# Point mutations in a minibinder against restriction endonuclease subunit S

The starting design was a helical minibinder of 71 residues, and modelling could not settle how it sat on its target, restriction endonuclease subunit S from Lactobacillus delbrueckii. All structures and effects on binding described here were computed, and none was measured.

Target sequence: WEWVRLGDVTRILMGQAPKGDTVSSNKENGIEFHQGKTFFGPKVIQRSDKYTSQDNKIIDAGTIVMAVRAPVGNVNLCDRKIYIGRGLAGIKPLKSGVNLLYLYNYLLTRKTHFESQATGSTFKAINGKIIENEVVPLPPLA

Starting binder: EDWFQRKYREGRERGLSDAEIQEELERFFALMAQYQESLSGAEAEAFFDRFMRDPDAAEREVREWVERQRR

Structure prediction before any mutation:
Amino acid sequence: WEWVRLGDVTRILMGQAPKGDTVSSNKENGIEFHQGKTFFGPKVIQRSDKYTSQDNKIIDAGTIVMAVRAPVGNVNLCDRKIYIGRGLAGIKPLKSGVNLLYLYNYLLTRKTHFESQATGSTFKAINGKIIENEVVPLPPLA
Amino acid sequence: EDWFQRKYREGRERGLSDAEIQEELERFFALMAQYQESLSGAEAEAFFDRFMRDPDAAEREVREWVERQRR
């Protein structure tokens, strides 16, 4: 079996706060916005109460969403288009990379590792390099 | 032969497809994550290191913990 860098088999998108004037509670005014892990469910991210017309940090179905600001390392599956804020990163397998559900369940075992990598004095966080450099055991390609 | 290769070989001998074997691996990782949540952060990291060095022993540790939770 091969151990690979997560960044070599996925596309990683670090979230960003949308401009405040693009954010509202009216779902007709944009795309569902998640600042952080508030609406994480047991496995799949649940509906938020905010929307944004900004479009530069959208992820879609087939993406793993990870909390990157304290508490760090929780993951959920994303089954729709959403906008992700500063507290989240999206991790999407490349088509020839790694199976989504395999990767999701593997990353559940890595929460304490990501927590140990978090830096900062008041609010600990991880950056994209920490996520990209995570190693993942992959089965041989069929 | 590493632990992953053996899981696929044994699963195929049982008549499982590779997709079914992968589902078994996914379920095991979910249990492993639950076990690590029951540990301190340092103990959870140490456990993962044990899994890397001796995955059979680590798997037994997780499965014994799971059995204790069912009682």

Each mutant carried one mutation in the binder and was compared with the current lead, initially the starting design.

## The first helix

Mutating phenylalanine 4 to isoleucine was predicted to stabilize the complex greatly. The binder now took a defined position, with Ile4 against the target's Trp1 and Pro137, whose rings offer a suitable surface for a nonpolar side chain. With no reliable starting pose for comparison, the contacts could not show why isoleucine did better. This mutant became the current lead.

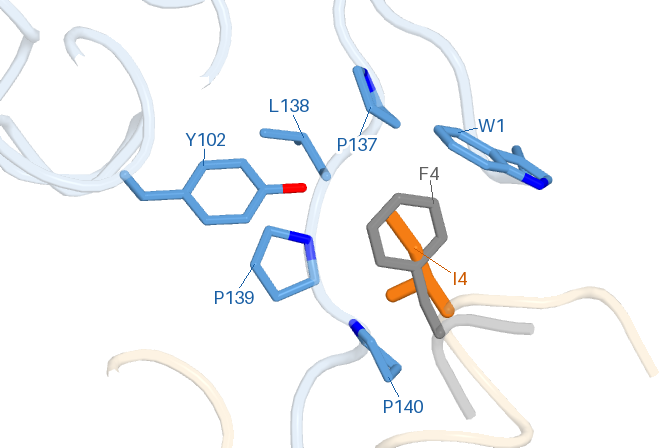
Phenylalanine 4 to isoleucine near the target's Trp1 and Pro137, with the old side chain in gray, the new one in orange and target residues in blue. The close-ups each come from a single predicted structure, whose polar contacts are dashed; the description keeps to bonds found in a majority of the models.

With glutamine 5 changed to glutamate, predicted binding was much weaker. Gln5 had only grazed the target's Pro140, yet the mutant could not be placed reliably. The added negative charge may have been unwelcome, but so slight a contact did not explain the loss.

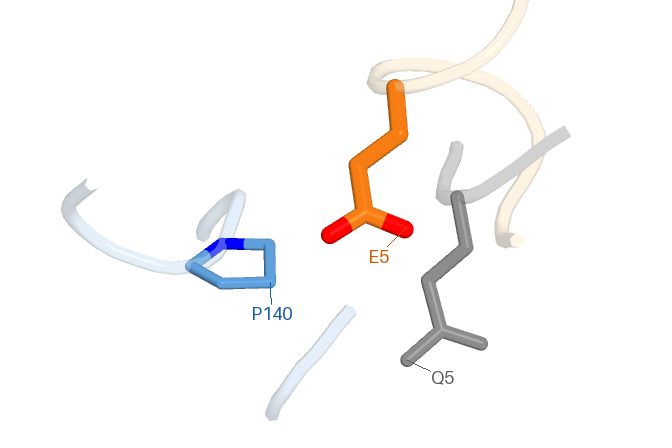
Glutamine 5 to glutamate, shown with the target's Pro140.

## The third and second helices

The methionine 52 to leucine mutant was far inferior by the score. Met52, in the third helix, had rested on the target's Trp3, and the mutant had no well-defined binding mode. Leucine is also hydrophobic but is shorter and branched, so reach and flexibility may have mattered more than hydrophobicity.

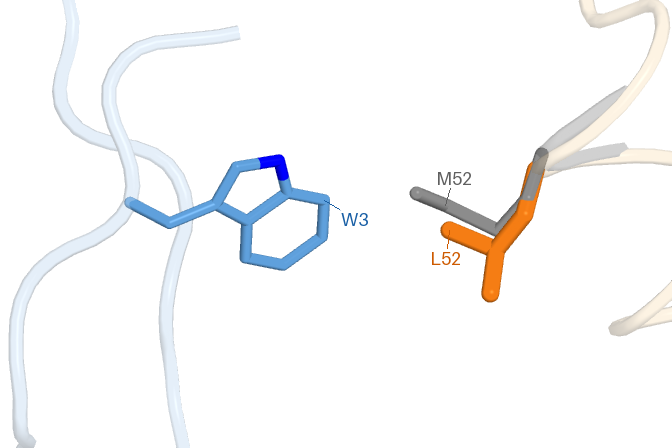
Methionine 52 to leucine beside the target's Trp3, with the mutant overlaid on the earlier pose.

Changing glutamate 45 to aspartate was predicted to destabilize the complex severely. Glu45, also in the third helix, had lain against the target's Thr112 and hydrogen-bonded to its Ser116. With aspartate the pose became uncertain. The charge was preserved, but a side chain one carbon shorter may have been unable to reach the serine hydroxyl.

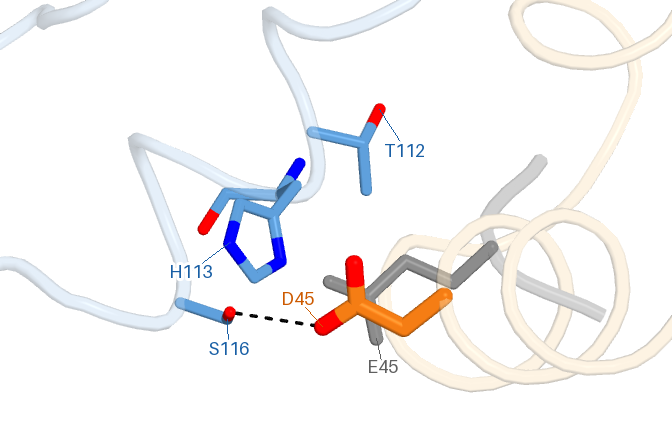
Glutamate 45 to aspartate, with the target's Thr112, His113 and Ser116.

Mutation of glutamate 45 to lysine was expected to give a much weaker binder, and no dependable pose emerged. Lysine has ample length, but it reverses the charge and cannot accept a hydrogen bond, which probably made it a poor partner for the target's Ser116.

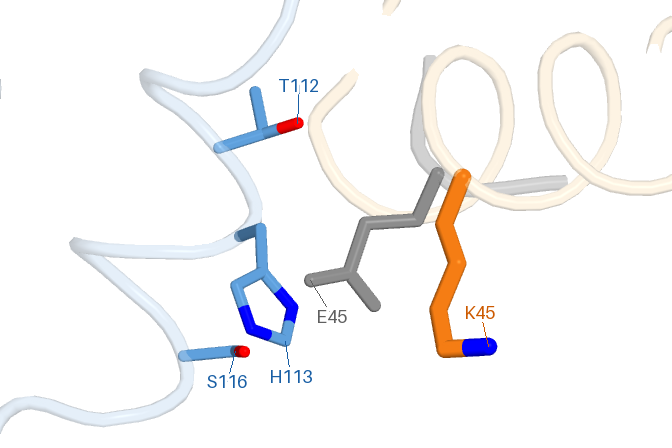
Glutamate 45 to lysine, overlaid on the earlier pose near the target's Thr112, His113 and Ser116.

For alanine 33 to glycine, predicted binding fell sharply. The methyl group of Ala33, in the second helix, had fitted against the target's Leu108 and Thr109, whereas the mutant's position was unresolved. Glycine removes that methyl and tends to loosen helices, and either effect could have contributed.

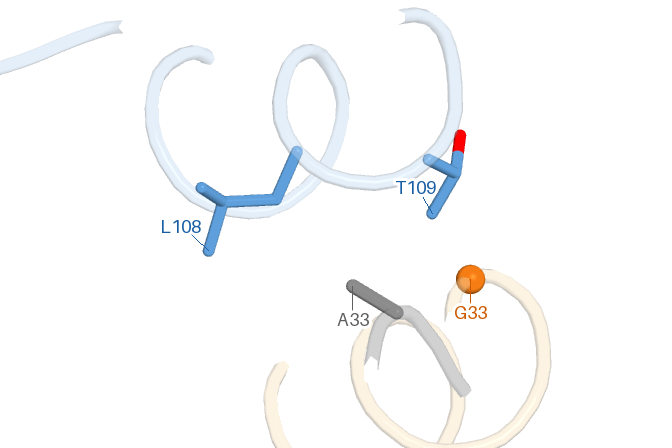
Alanine 33 to glycine, facing the target's Leu108 and Thr109.

Replacing glutamate 45 with glutamine gave a mutant that was far inferior by the score and could not be positioned with confidence. Glutamine has about the same length and can still form hydrogen bonds. Taken with aspartate and lysine, this suggested that the site by the target's Ser116 required both the reach and the carboxylate of glutamate.

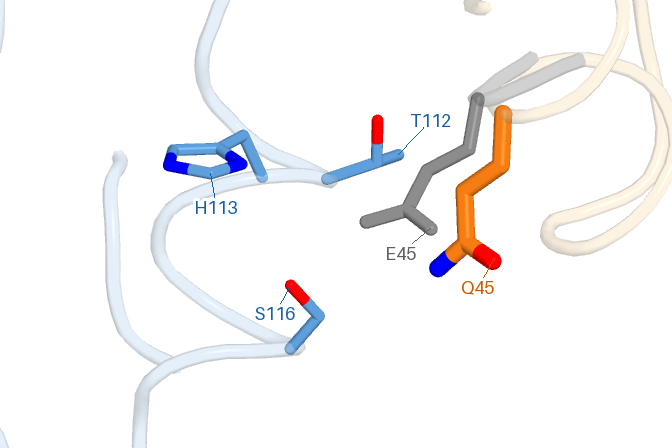
Glutamate 45 to glutamine, superimposed on the earlier pose with the target's Thr112, His113 and Ser116.

The alanine 30 to isoleucine mutant was expected to be a far weaker binder. Ala30, in the second helix, had only brushed the target's Asn105 and Leu108, and the larger residue left the binder without a clear pose. The gap may have been too narrow for a bulky, β-branched side chain.

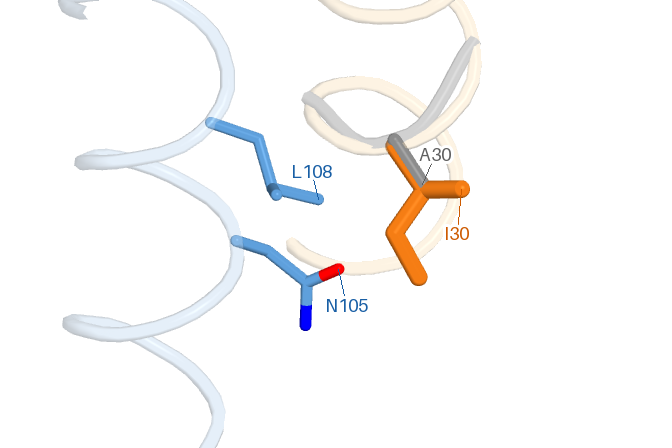
Alanine 30 to isoleucine, overlaid on the earlier pose beside the target's Asn105 and Leu108.

Changing glutamine 22 to lysine was predicted to destabilize the complex strongly. Gln22, early in the second helix, had hydrogen-bonded to the target's Asn99 and lain against both that residue and Tyr102. No reliable arrangement was found with lysine. An amide can both donate and accept hydrogen bonds, and a charged amine was probably a poor substitute.

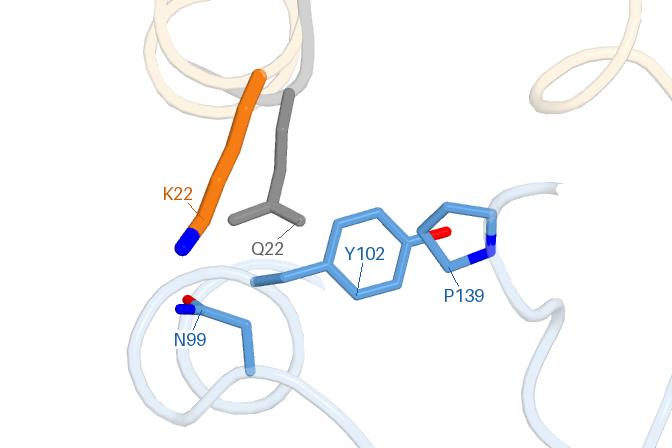
Glutamine 22 to lysine, superimposed on the earlier pose near the target's Asn99 and Tyr102.

When glutamate 26 was changed to aspartate, predicted binding was again much weaker. One turn beyond Gln22, Glu26 had nestled against the target's Leu101, Tyr102 and Asn105 and hydrogen-bonded to the backbone of Tyr102. The mutant's placement was uncertain, plausibly because the shorter side chain could neither reach that backbone nor cover the same surface. The Ile4 mutant remained the current lead.

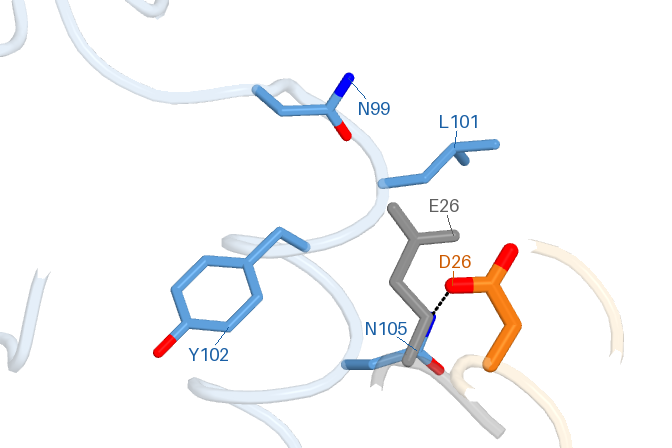
Glutamate 26 to aspartate among the target's Asn99, Leu101, Tyr102 and Asn105.

## Around the target's Trp1 and Trp3

The mutation of methionine 52 to arginine was predicted to stabilize the complex. Arg52 lay against the target's Trp3, as methionine had, so the gain did not reflect a new partner. Arginine has the length and flexibility that leucine lacked, and its positive guanidinium group may have interacted favorably with the indole ring. The current lead now carried Ile4 and Arg52.

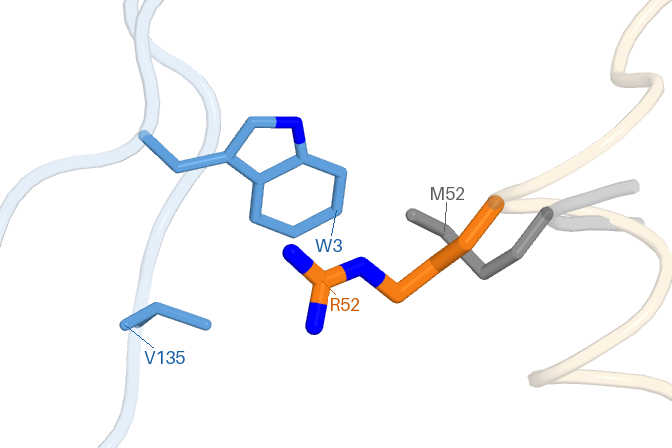
Methionine 52 to arginine, with the target's Trp3 and Val135.

Mutating isoleucine 4 to lysine was expected to give a much weaker binder. The contacts of Ile4 with the target's Trp1 and Pro137 gave way to an ill-defined pose, consistent with a cost for placing a charge on this nonpolar patch.

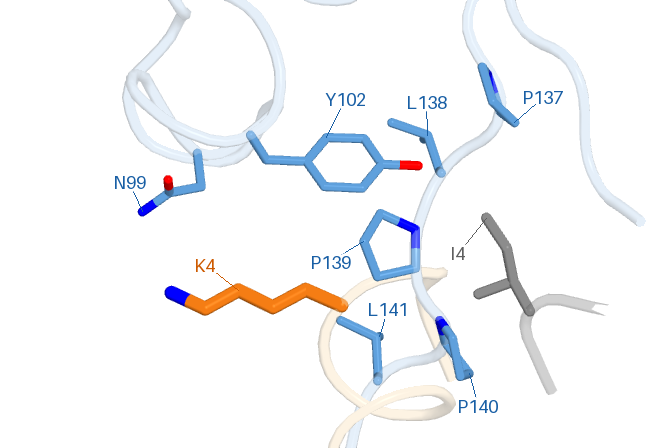
Isoleucine 4 to lysine, overlaid on the earlier pose near the target's Tyr102, Pro137 and Pro139.

With isoleucine 4 changed to phenylalanine, the original residue, predicted binding was much stronger. Phe4 touched the same target residues, Trp1 and Pro137, and its flat ring may have matched theirs more closely. The binder's Tyr8 moved from the target's Pro139 and Pro140 to Trp1, Asp2 stopped packing against Trp1, and Phe48 gained a contact with the target's Thr109.

This mutant became the current lead, retaining Arg52. The order of phenylalanine and isoleucine was thus the reverse of that seen with Met52, suggesting that the preference at position 4 depended on the rest of the binder.

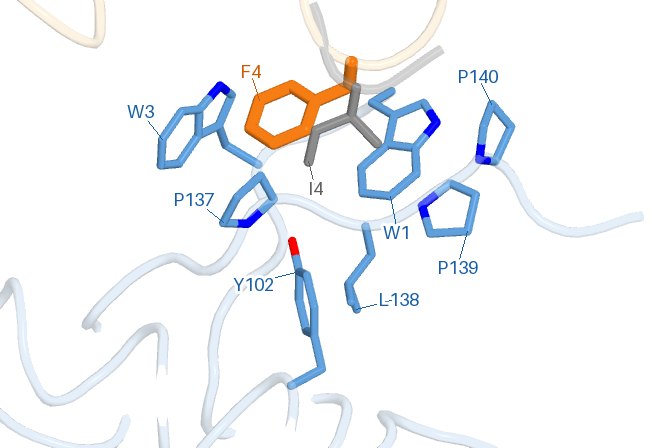
Isoleucine 4 to phenylalanine, with the target's Trp1, Trp3 and Pro137.

The phenylalanine 4 to leucine mutant was far inferior by the score. Leu4 still touched the target's Trp1 but exchanged Pro137 for Pro139. The binder's Tyr8 left Trp1 for Pro140, and Phe48 lost the target's Thr109. New packing of the binder's Asp2 and Trp3 against Trp1 did not compensate. As with isoleucine, an aliphatic residue seemed to seat the Arg52 binder less well than the aromatic ring did.

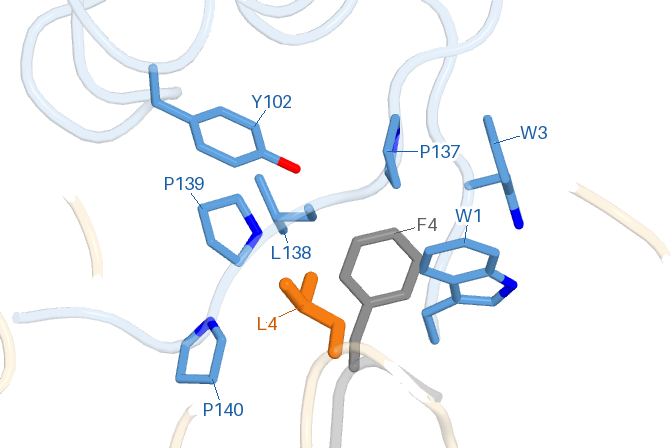
Phenylalanine 4 to leucine near the target's Trp1, Pro137 and Pro139.

## The face of the second helix

Changing glutamine 22 to asparagine was predicted to destabilize the complex greatly. Gln22 had engaged the target's Asn99 and Tyr102, but Asn22 made no persistent contact, and the hydrogen bond from the binder's Asp2 to the backbone of the target's Trp1 also disappeared. Together with the lysine result, this implied a need for an amide at the full length of glutamine.

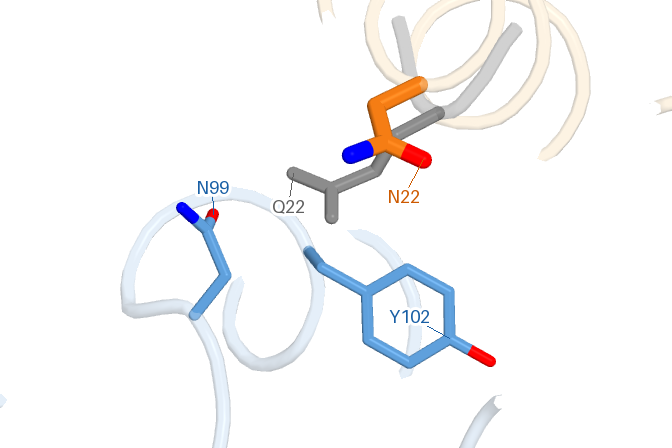
Glutamine 22 to asparagine, shown with the target's Asn99 and Tyr102.

The phenylalanine 29 to glutamine mutant was expected to be a weaker binder. Phe29 had sat among the target's Tyr102, Asn105, Tyr106 and Thr109. The mutant adopted a different pose, in which Gln29 hydrogen-bonded to the target backbone at Gly97 and Asn99 and touched Asn99, Tyr102 and Pro139. These contacts apparently could not replace an aromatic anchor on the target helix.

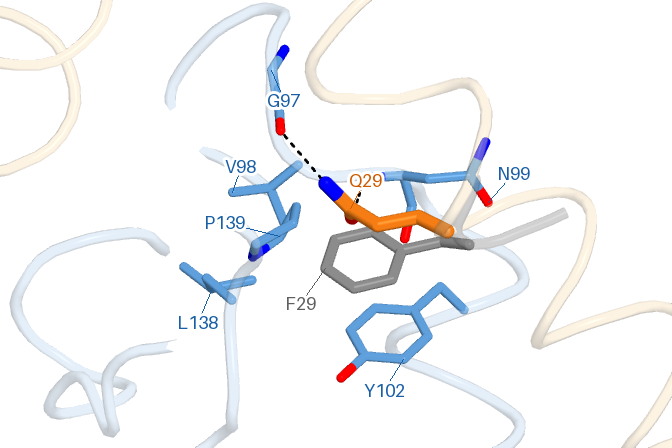
Phenylalanine 29 to glutamine near the target's Gly97, Asn99, Tyr102 and Pro139, with the previous binder overlaid on the new pose.

For alanine 33 to glutamate, predicted binding was far weaker. The binder again changed pose, and position 33 left the target's Leu108 and Thr109 to touch Leu101 and form a salt bridge with Lys43. The original site probably could not accommodate a large charged residue. Since glycine had also fared poorly, it appeared to suit a small methyl group.

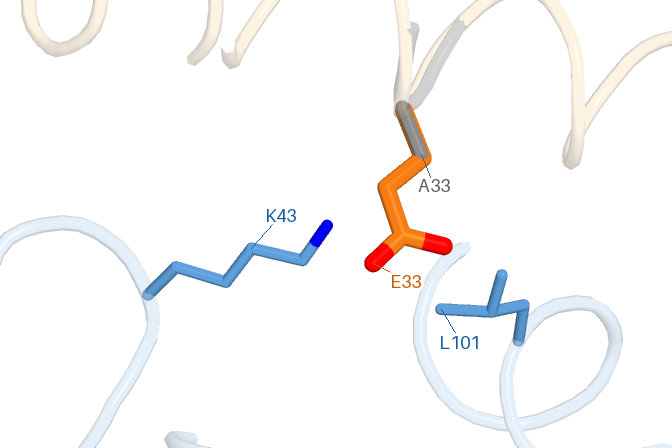
Alanine 33 to glutamate with the target's Lys43 and Leu101, the previous binder being overlaid on the new pose.

## The interface as a whole

The best design differed from the start only by methionine 52 to arginine, since position 4 had returned to phenylalanine. It was far superior by the score, and its interface was modelled with confidence.

Final binder: EDWFQRKYREGRERGLSDAEIQEELERFFALMAQYQESLSGAEAEAFFDRFRRDPDAAEREVREWVERQRR

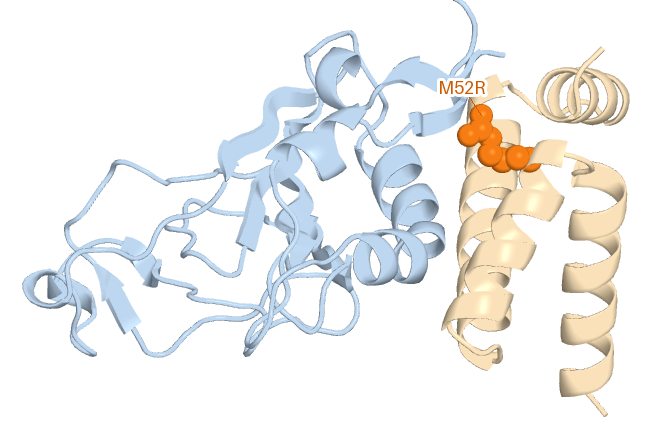
The final complex, with the target in pale blue, the binder in pale orange and the side chain that differs from the start, Arg52, as orange spheres.

The predictions favored a binder whose second helix ran along the target from Asn99 to Thr109. It was best served by a long amide at position 22 for Asn99, a long carboxylate at 26 for the Tyr102 backbone, an aromatic ring at 29 against Tyr102 and Tyr106, and alanine at 30 and 33 beside Leu108. In the third helix, the predictions favored glutamate at 45, bonded to the target's Ser116 and finally resting on His113, and arginine at 52 against the target's Trp3. With Arg52 present, phenylalanine was preferred at 4 for the target's Trp1 and Pro137.

The binder's Phe48 also contacted the target's Trp3, Tyr106, Thr109 and Arg110, and its Asp2, Tyr8, Met32, Gln36 and Ala44 completed the interface, although none of these was mutated.

The predictions argued against shortening the polar side chains at 22, 26 or 45, removing the negative charge at 45, introducing lysine at 4 or 22 or glutamate at 5, and using leucine at 4 or 52. They also disfavored added bulk at 30 or 33, glycine at 33, and trading the ring at 29 for a polar group, even where a mutant gained new hydrogen bonds or a salt bridge.